# Designing a minibinder for a DUF1697 protein

A tyrosine, with its broad ring and hydrogen-bonding hydroxyl, marks this site on a DUF1697 domain-containing protein from Thermoplasmata. It sits on a strand, in a surface formed by strands and a helix. The binder is an 86-residue helical miniprotein.

Target sequence: MRRGIAFIHGIGIFGYNSITKRKLLGYLESLNDDNIRIIDIYGNDNVIFEKSDDIHFATVGSKIERILSNELGREIHVTTRSMNTVKNMISKFSD

Starting binder: QIELTEDNVNEDTIRRVAAMILNNPRRDAGFAVFDRFRRRAKKSTRRRVARLLARVFRRESGSAASEEAAFLYLAILRRFLDDDDQ

Structure prediction before any mutation:
Amino acid sequence: MRRGIAFIHGIGIFGYNSITKRKLLGYLESLNDDNIRIIDIYGNDNVIFEKSDDIHFATVGSKIERILSNELGREIHVTTRSMNTVKNMISKFSD
Amino acid sequence: QIELTEDNVNEDTIRRVAAMILNNPRRDAGFAVFDRFRRRAKKSTRRRVARLLARVFRRESGSAASEEAAFLYLAILRRFLDDDDQ
């Protein structure tokens, strides 16, 4: 399994009505299968996951986006980054 | 007990708060420190915090930073970049 992070955009940013980590994990529980494993949520809008080689990082992002948009009744956008991409971004950004 | 203010944003203070996030029992408290400051910080100060976070991570990555550390730093860093980072 390969690790990645999903960034949730447009969720709980204003008014202190952010969705709790426990509630978000509950919404995403149905994603857990042989190909996807939801690991944790950092800071209420960053989902740590693992995926098999049979599924793309972007597909995990689309599935999270669909579930959250349905549960929250509004358009939620999700982007994903692989572990390698994360390491490269941090290294280059510090310059 | 650390709180970020416009007057104490520097590499040492940022490193200390980031260390809370790397330490699991203190992780939520560390995110809360950054979140409380982000809400009230000027845009220029948020940008400076992002640069300091990246610098702190880069200086410590030579000590074999874990995958979880990289994710945690990116999770914090993203909060201080402009909302257009998608």

All structures and shifts in binding described here are computed by a model, not measured. Each step alters the running best, initially the starting binder, and is compared with it. Changed residues always belong to the binder.

## Step 1: Phe31Met and Arg78His

Q: Phe31, in helix 2, rests on target Tyr42 and Gly43. Arg78, in helix 4, touches target Phe7, forms a salt bridge with Asp45, and hydrogen-bonds to Asn46 and the Ile8 backbone. What happens with methionine and histidine in their places?

A: Predicted binding is weaker, and the running best stands. No reliable bound arrangement emerges. Histidine lacks arginine's reach and dependable charge, but either change could be responsible.

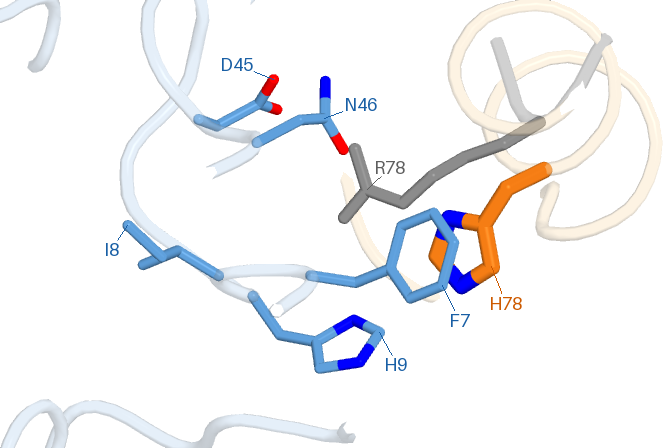
Arg78His near target Phe7, Ile8, Asp45 and Asn46, with the old side chain gray, the new one orange and target residues blue. Each close-up shows one of several predicted models, with close polar atoms joined by dashes; only those that persist from model to model count as bonds in the text.

## Step 2: Phe31Asp and Arg39Pro

Q: Phe31 lies against target Tyr42 and Gly43, while Arg39, also in helix 2, has no lasting partner. How do aspartate and proline fare?

A: The predicted effect is strongly negative, so both are dropped. The model cannot place the binder with confidence. Aspartate replaces a nonpolar ring with a charge, and proline may disrupt the helix.

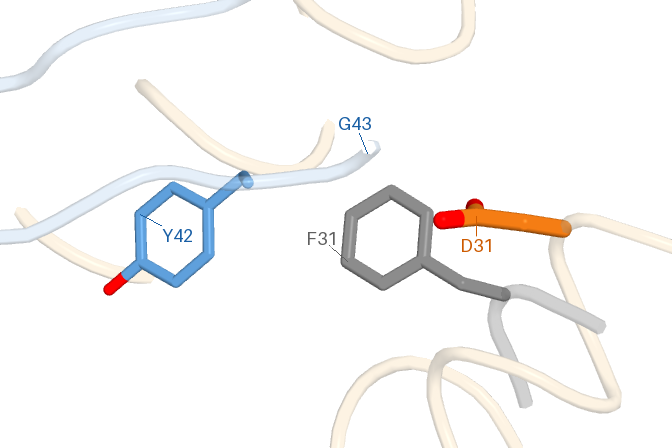
Phe31Asp beside target Tyr42 and Gly43.

## Step 3: Ala54Gly and Leu72Ala

Q: Ala54, in helix 3, meets target Phe93 and Ser94, and Leu72, in helix 4, meets Tyr42. What does shortening both do?

A: Predicted binding is about the same, and neither is kept. Gly54 only grazes its neighbors, while Ala72 still touches Tyr42. Binder Arg27 gains packing and a hydrogen bond with Tyr42, and binder Asp35 meets target Phe14, perhaps offsetting the trimming.

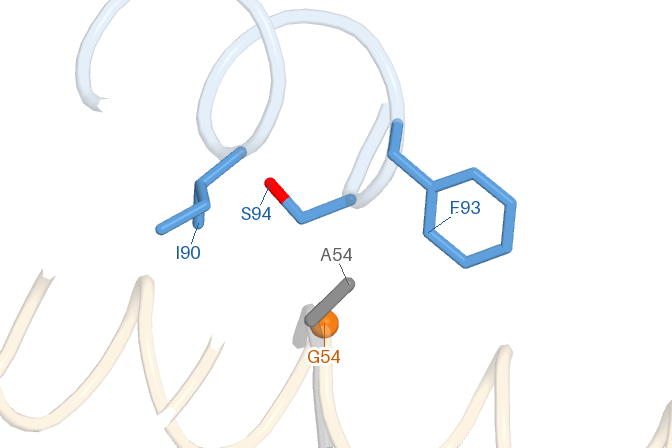
Ala54Gly near target Ile90, Phe93 and Ser94.

## Step 4: Ala70Thr

Q: Ala70, in helix 4, sits against target Met83. Does threonine make a difference?

A: The predicted effect is neutral, so alanine stays. Thr70 touches target Lys87 as well as Met83, apparently too small an addition to matter.

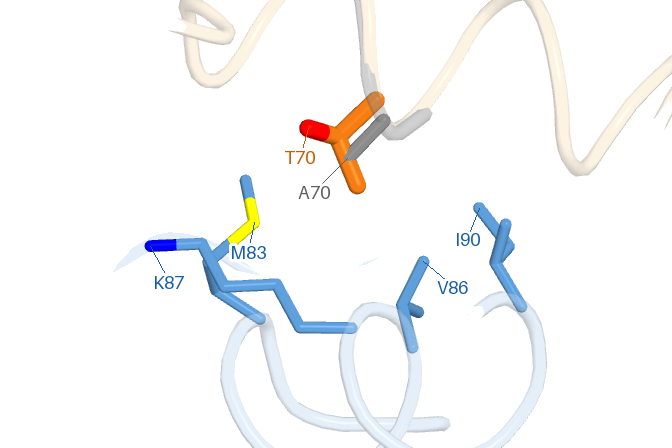
Ala70Thr near target Met83, Val86, Lys87 and Ile90.

## Step 5: Leu74Val and Arg79His

Q: In helix 4, Leu74 contacts target Phe7, Val86 and Met89. Arg79 forms a salt bridge with target Asp45 and hydrogen-bonds to the Gly43 backbone. What follows from valine and histidine?

A: Predicted binding is much stronger, and this becomes the running best. Val74 keeps leucine's partners and adds target Ile5. His79 hydrogen-bonds to Asp45 and leans on target Ile13. Compact valine may fit the nonpolar patch more snugly, though the two contributions cannot be separated.

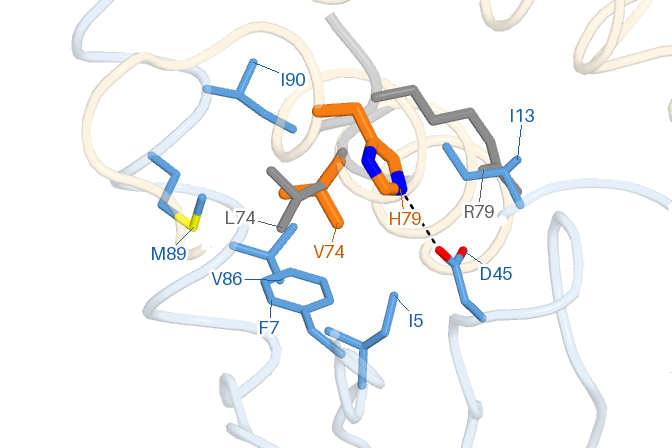
Leu74Val and Arg79His among target Ile5, Phe7, Ile13, Asp45, Val86 and Met89.

## Step 6: Ala32Met and Arg55Met

Q: Ala32, in helix 2, touches target Phe14, and Arg55, in helix 3, has no stable contact. What does methionine at both do?

A: The predicted effect is negative, and the pair is discarded. Met32 still meets Phe14 and Met55 reaches target Ser94, so the contacts do not explain the decline.

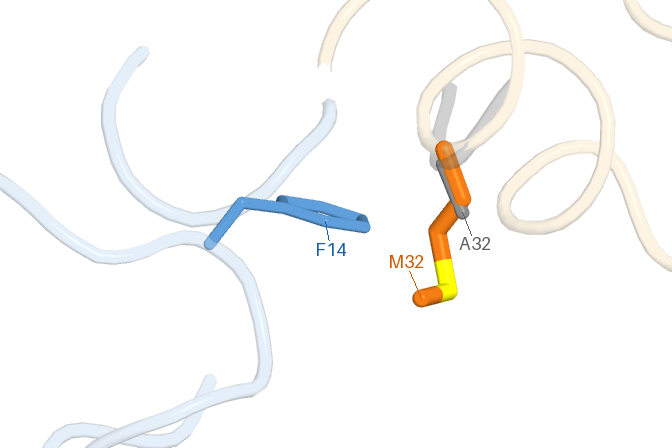
Ala32Met beside target Phe14.

## Step 7: Arg51Phe and Asp85Leu

Q: Arg51, in helix 3, lies on target Phe93, and Asp85, in the terminal loop, on His9. How do nonpolar replacements compare?

A: Predicted binding is essentially unchanged, as is the running best. Phe51 only brushes target Phe93 and Asp95, and Leu85 finds no steady partner. Neither seems to bury enough surface to help.

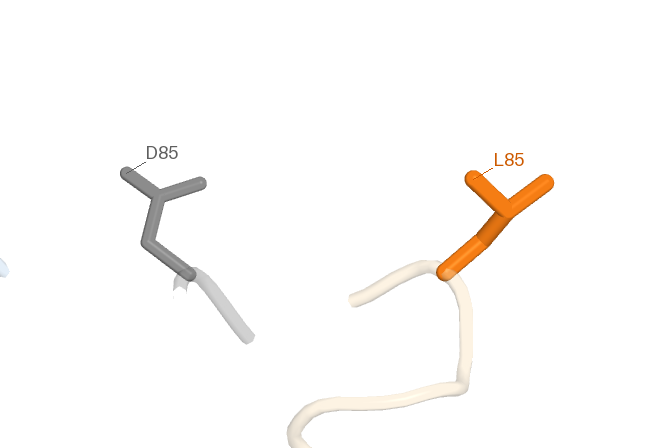
Asp85Leu, with the old binder laid onto the new pose and no target residue close enough to draw.

## Step 8: Ala70Tyr and Phe71Leu

Q: Ala70 touches target Met83. Its neighbor Phe71 nestles among target Arg3, Gly4, Ile5, Tyr42, Ile48, Met83 and Val86. What comes of enlarging one and shrinking the other?

A: The predicted effect is positive, and both are carried forward. Tyr70 lies across target Val86, Lys87 and Ile90, while Leu71 retains all of phenylalanine's partners except Gly4. Binder Arg58 loses its hydrogen bond to target Ser94. Tyrosine may cover the target helix better than alanine or threonine, but it is not tested alone.

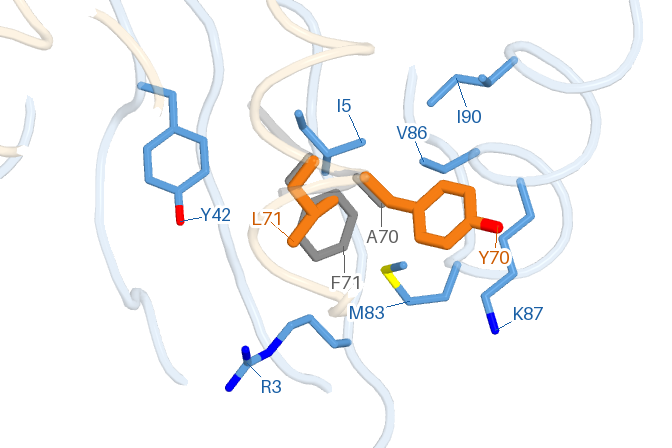
Ala70Tyr and Phe71Leu near target Arg3, Ile5, Tyr42, Met83, Val86, Lys87 and Ile90.

## Step 9: Glu67Lys and Leu71Met

Q: Glu67, in helix 4, rests on target Met83, and Leu71 occupies the pocket around Ile5, Tyr42 and Ile48. How do lysine and methionine perform?

A: Predicted binding is far weaker, so neither is adopted. The binder's placement becomes uncertain. Lysine might repel nearby target Arg3, and flexible methionine might fill the pocket less firmly than leucine or phenylalanine.

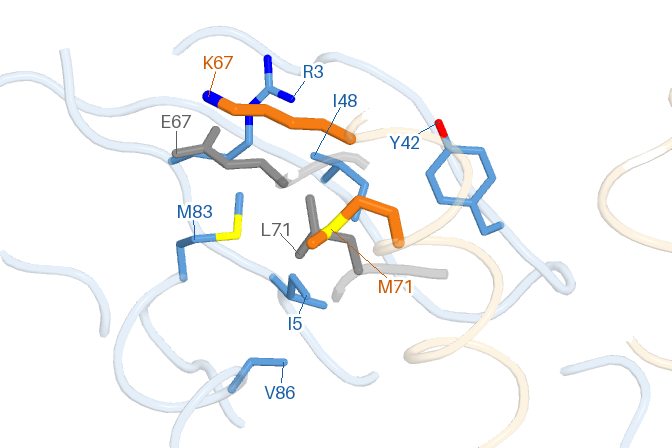
Glu67Lys and Leu71Met near target Arg3, Ile5, Tyr42, Ile48, Met83 and Val86.

## Step 10: Ala54Tyr and His79Asn

Q: Ala54 contacts target Phe93, and His79 hydrogen-bonds to Asp45. What is the result with tyrosine and asparagine?

A: The predicted effect is strongly negative, and the running best holds. Tyr54 meets target Ile90 and Phe93, but Asn79 scarcely reaches Asp45. Binder Glu67 gains a salt bridge with target Arg3, while binder Ala32 and Asp35 leave Phe14 and Leu77 leaves Ile90. Crowding at 54, the lost hydrogen bond, or both may be responsible.

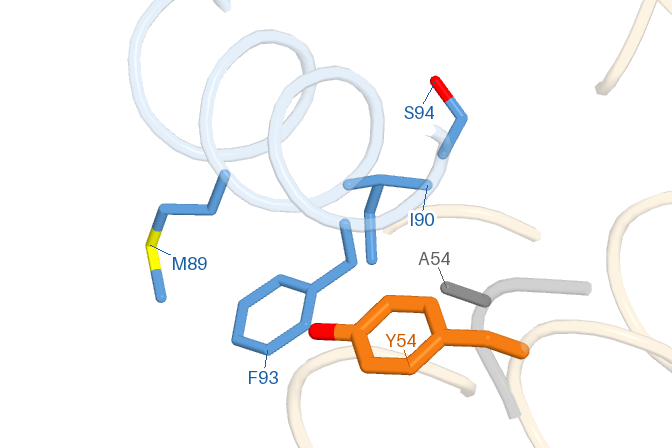
Ala54Tyr near target Met89, Ile90, Phe93 and Ser94.

## Step 11: Arg36Lys and Asp85Glu

Q: Arg36, in helix 2, has no regular partner, and Asp85 just skims target His9. What do these charge-preserving changes do?

A: Predicted binding stays about level, and neither is retained. Lys36 remains unengaged and Glu85 still skims His9, leaving the interface much as it was.

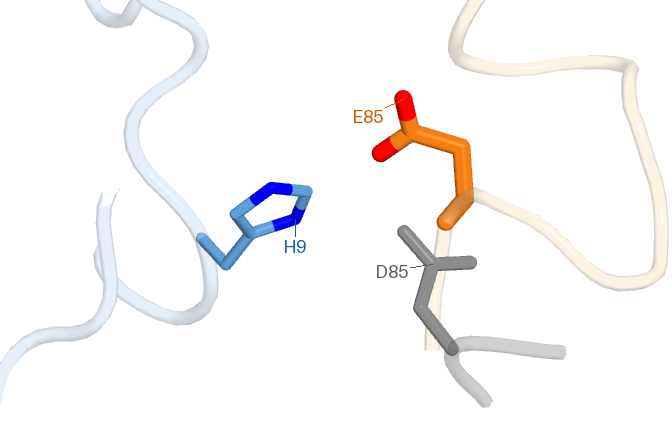
Asp85Glu beside target His9.

## Step 12: Ala54Gly

Q: The methyl group of Ala54 rests on target Phe93. What does removing it alone do?

A: Predicted binding is stronger, giving a new running best. Gly54 lightly touches target Phe93 and Ser94. Binder Leu77 now meets Phe93, Glu67 forms a salt bridge with target Arg3, and Arg39 hydrogen-bonds to the target's Gly12 backbone, although Ala32 and Asp35 leave Phe14. The extra room may let the binder settle more favorably. In step 3, Leu72Ala or the different background may have masked this benefit.

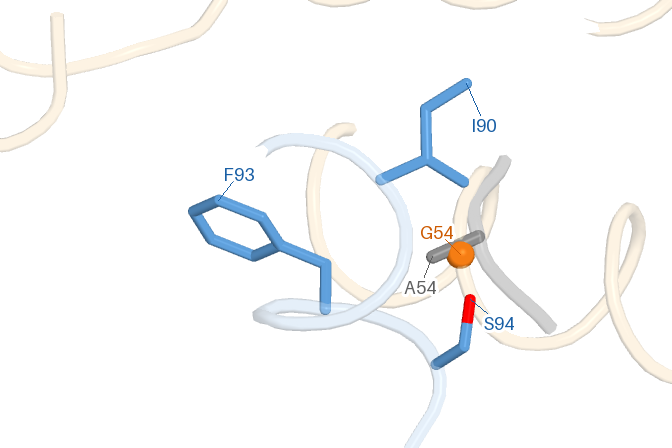
Ala54Gly near target Ile90, Phe93 and Ser94.

## Step 13: Arg58Ala and Arg78Asn

Q: Arg58, in helix 3, lies against target Ser94. Arg78 engages target Phe7, Asn46, the Asp45 side chain, and the backbones of Ile8 and Asp45. What happens when both are replaced?

A: The predicted effect is negative, so both arginines stay. Ala58 hardly touches Ser94. Asn78 keeps Phe7 and Asn46 but loses the salt bridge and backbone bonds, a plausible cost. Binder Ala75 gains contact with target Tyr42 and a hydrogen bond to Asn46, while Val74 leaves Phe7 and Arg39 leaves Gly12.

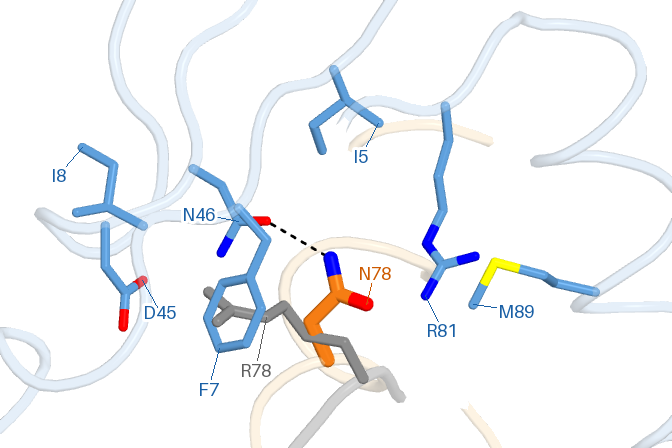
Arg78Asn near target Phe7, Ile8, Asp45 and Asn46.

## Step 14: Ala50Phe and Arg58Ala

Q: In helix 3, Ala50 touches target Phe93 and Arg58 touches Ser94. How do phenylalanine and alanine fare there?

A: Predicted binding is much weaker, and the pair is set aside. Phe50 still meets Phe93, but Ala58 loses Ser94. Binder Phe57 leaves target Ile90 and Arg39 leaves Gly12, while Ala32, Glu68 and Tyr73 gain contacts. The bulky ring may displace helix 3, though its effect is not isolated.

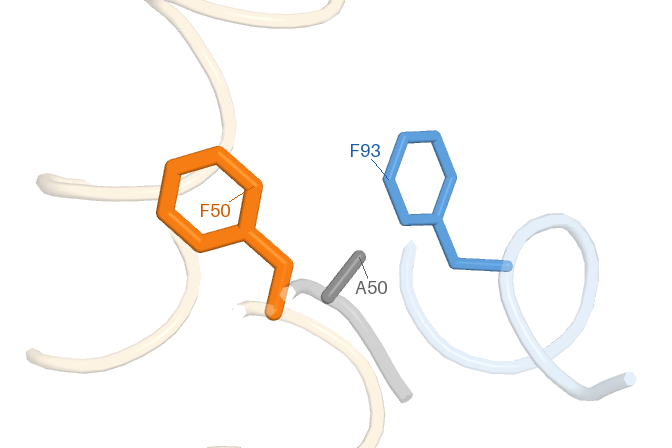
Ala50Phe beside target Phe93, with the old binder laid onto the new pose.

## Step 15: Arg78Asn

Q: Arg78 links target Phe7, Ile8, Asp45 and Asn46. What does asparagine do as the only change?

A: Predicted binding is weaker, so arginine remains. Asn78 holds Phe7 and Asn46 but not Ile8 or Asp45. Binder Val74 also loses Phe7, while Ala75 gains Tyr42. Arginine's length and charge probably sustain this network, consistent with the histidine variant in step 1. This change alone could account for step 13.

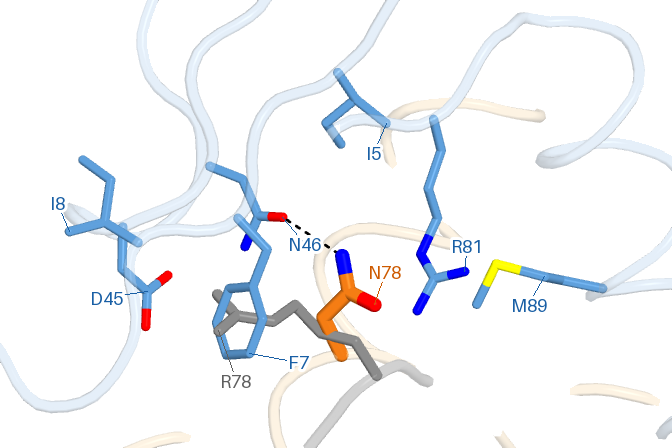
Arg78Asn near target Phe7, Ile8, Asp45 and Asn46.

## Step 16: Leu72Ala and Arg78Asn

Q: Leu72 rests on target Tyr42, and Arg78 bonds to Ile8, Asp45 and Asn46. What is the effect of shortening them together?

A: The predicted effect is strongly negative, and neither is kept. Asn78 again loses Ile8 and Asp45. Ala72 only grazes Tyr42, and binder Leu71 leaves that ring, though Arg27 and Ala75 reach it. The larger drop than in step 15 suggests that Leu72 matters, at least without Arg78; its loss was tolerated in step 3.

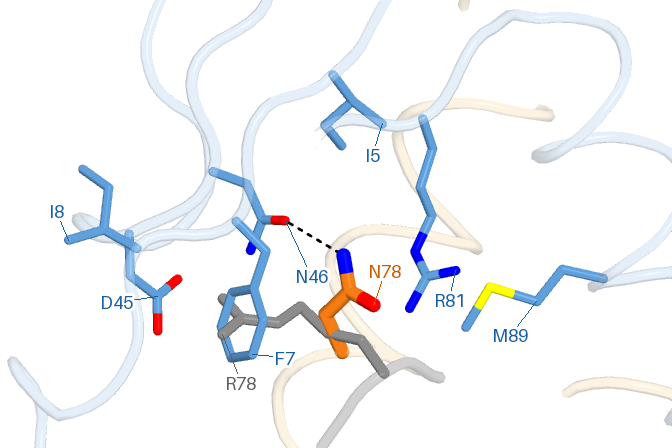
Arg78Asn near target Ile5, Phe7, Ile8, Asp45 and Asn46.

## Step 17: Phe57Leu and Val74Gly

Q: Phe57, in helix 3, contacts target Ile90. Val74 sits among target Ile5, Phe7, Val86, Met89 and Ile90. How do leucine and glycine compare?

A: Predicted binding is weaker, leaving the running best in place. Leu57 keeps Ile90, but Gly74 loses Ile5 and only brushes the rest. Binder Leu77 trades target Phe93 for Met89. Glycine probably leaves a gap and loosens helix 4, although Phe57Leu may contribute.

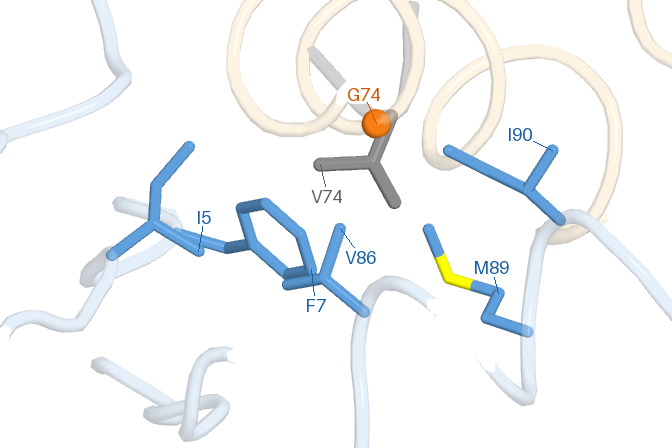
Val74Gly among target Ile5, Phe7, Val86, Met89 and Ile90.

## The final design

The overall best comes from step 12 and carries Ala54Gly, Ala70Tyr, Phe71Leu, Leu74Val and Arg79His. Its interface is modelled with confidence, and its predicted binding is much stronger than the starting binder's.

Final binder: QIELTEDNVNEDTIRRVAAMILNNPRRDAGFAVFDRFRRRAKKSTRRRVARLLGRVFRRESGSAASEEAYLLYVAILRHFLDDDDQ

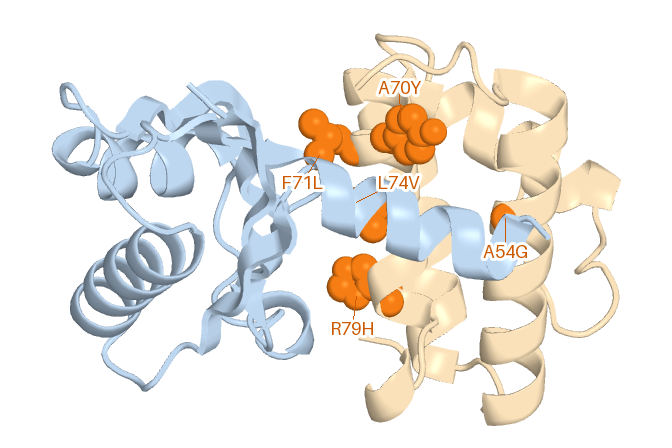
The final complex, with the target pale blue, the binder pale orange and side chains that differ from the start as orange spheres.

## What this target wants

The predictions favor an interface carried by binder helix 4. Leu71 and Val74 supply moderately sized nonpolar side chains to the patch around target Ile5, Phe7, Ile48 and Val86, while Tyr70 covers the target helix. Binder Phe31 and Leu72 rest on target Tyr42, and Phe57, Leu77 and Leu81 cover the region of Ile90 and Phe93.

On the polar side, the predictions favor long, positive Arg78 for target Asp45, Asn46 and the Ile8 backbone, with His79 also bonding to Asp45. Acidic Glu67 complements target Arg3. Near target Phe93, small residues appear preferable at binder positions 50 and 54, especially glycine at 54.

The clearest thing to avoid is shortening Arg78. Paired changes also caution against bulk at 50 or 54, lysine at 67, glycine at 74, proline in helix 2 and replacing Phe31.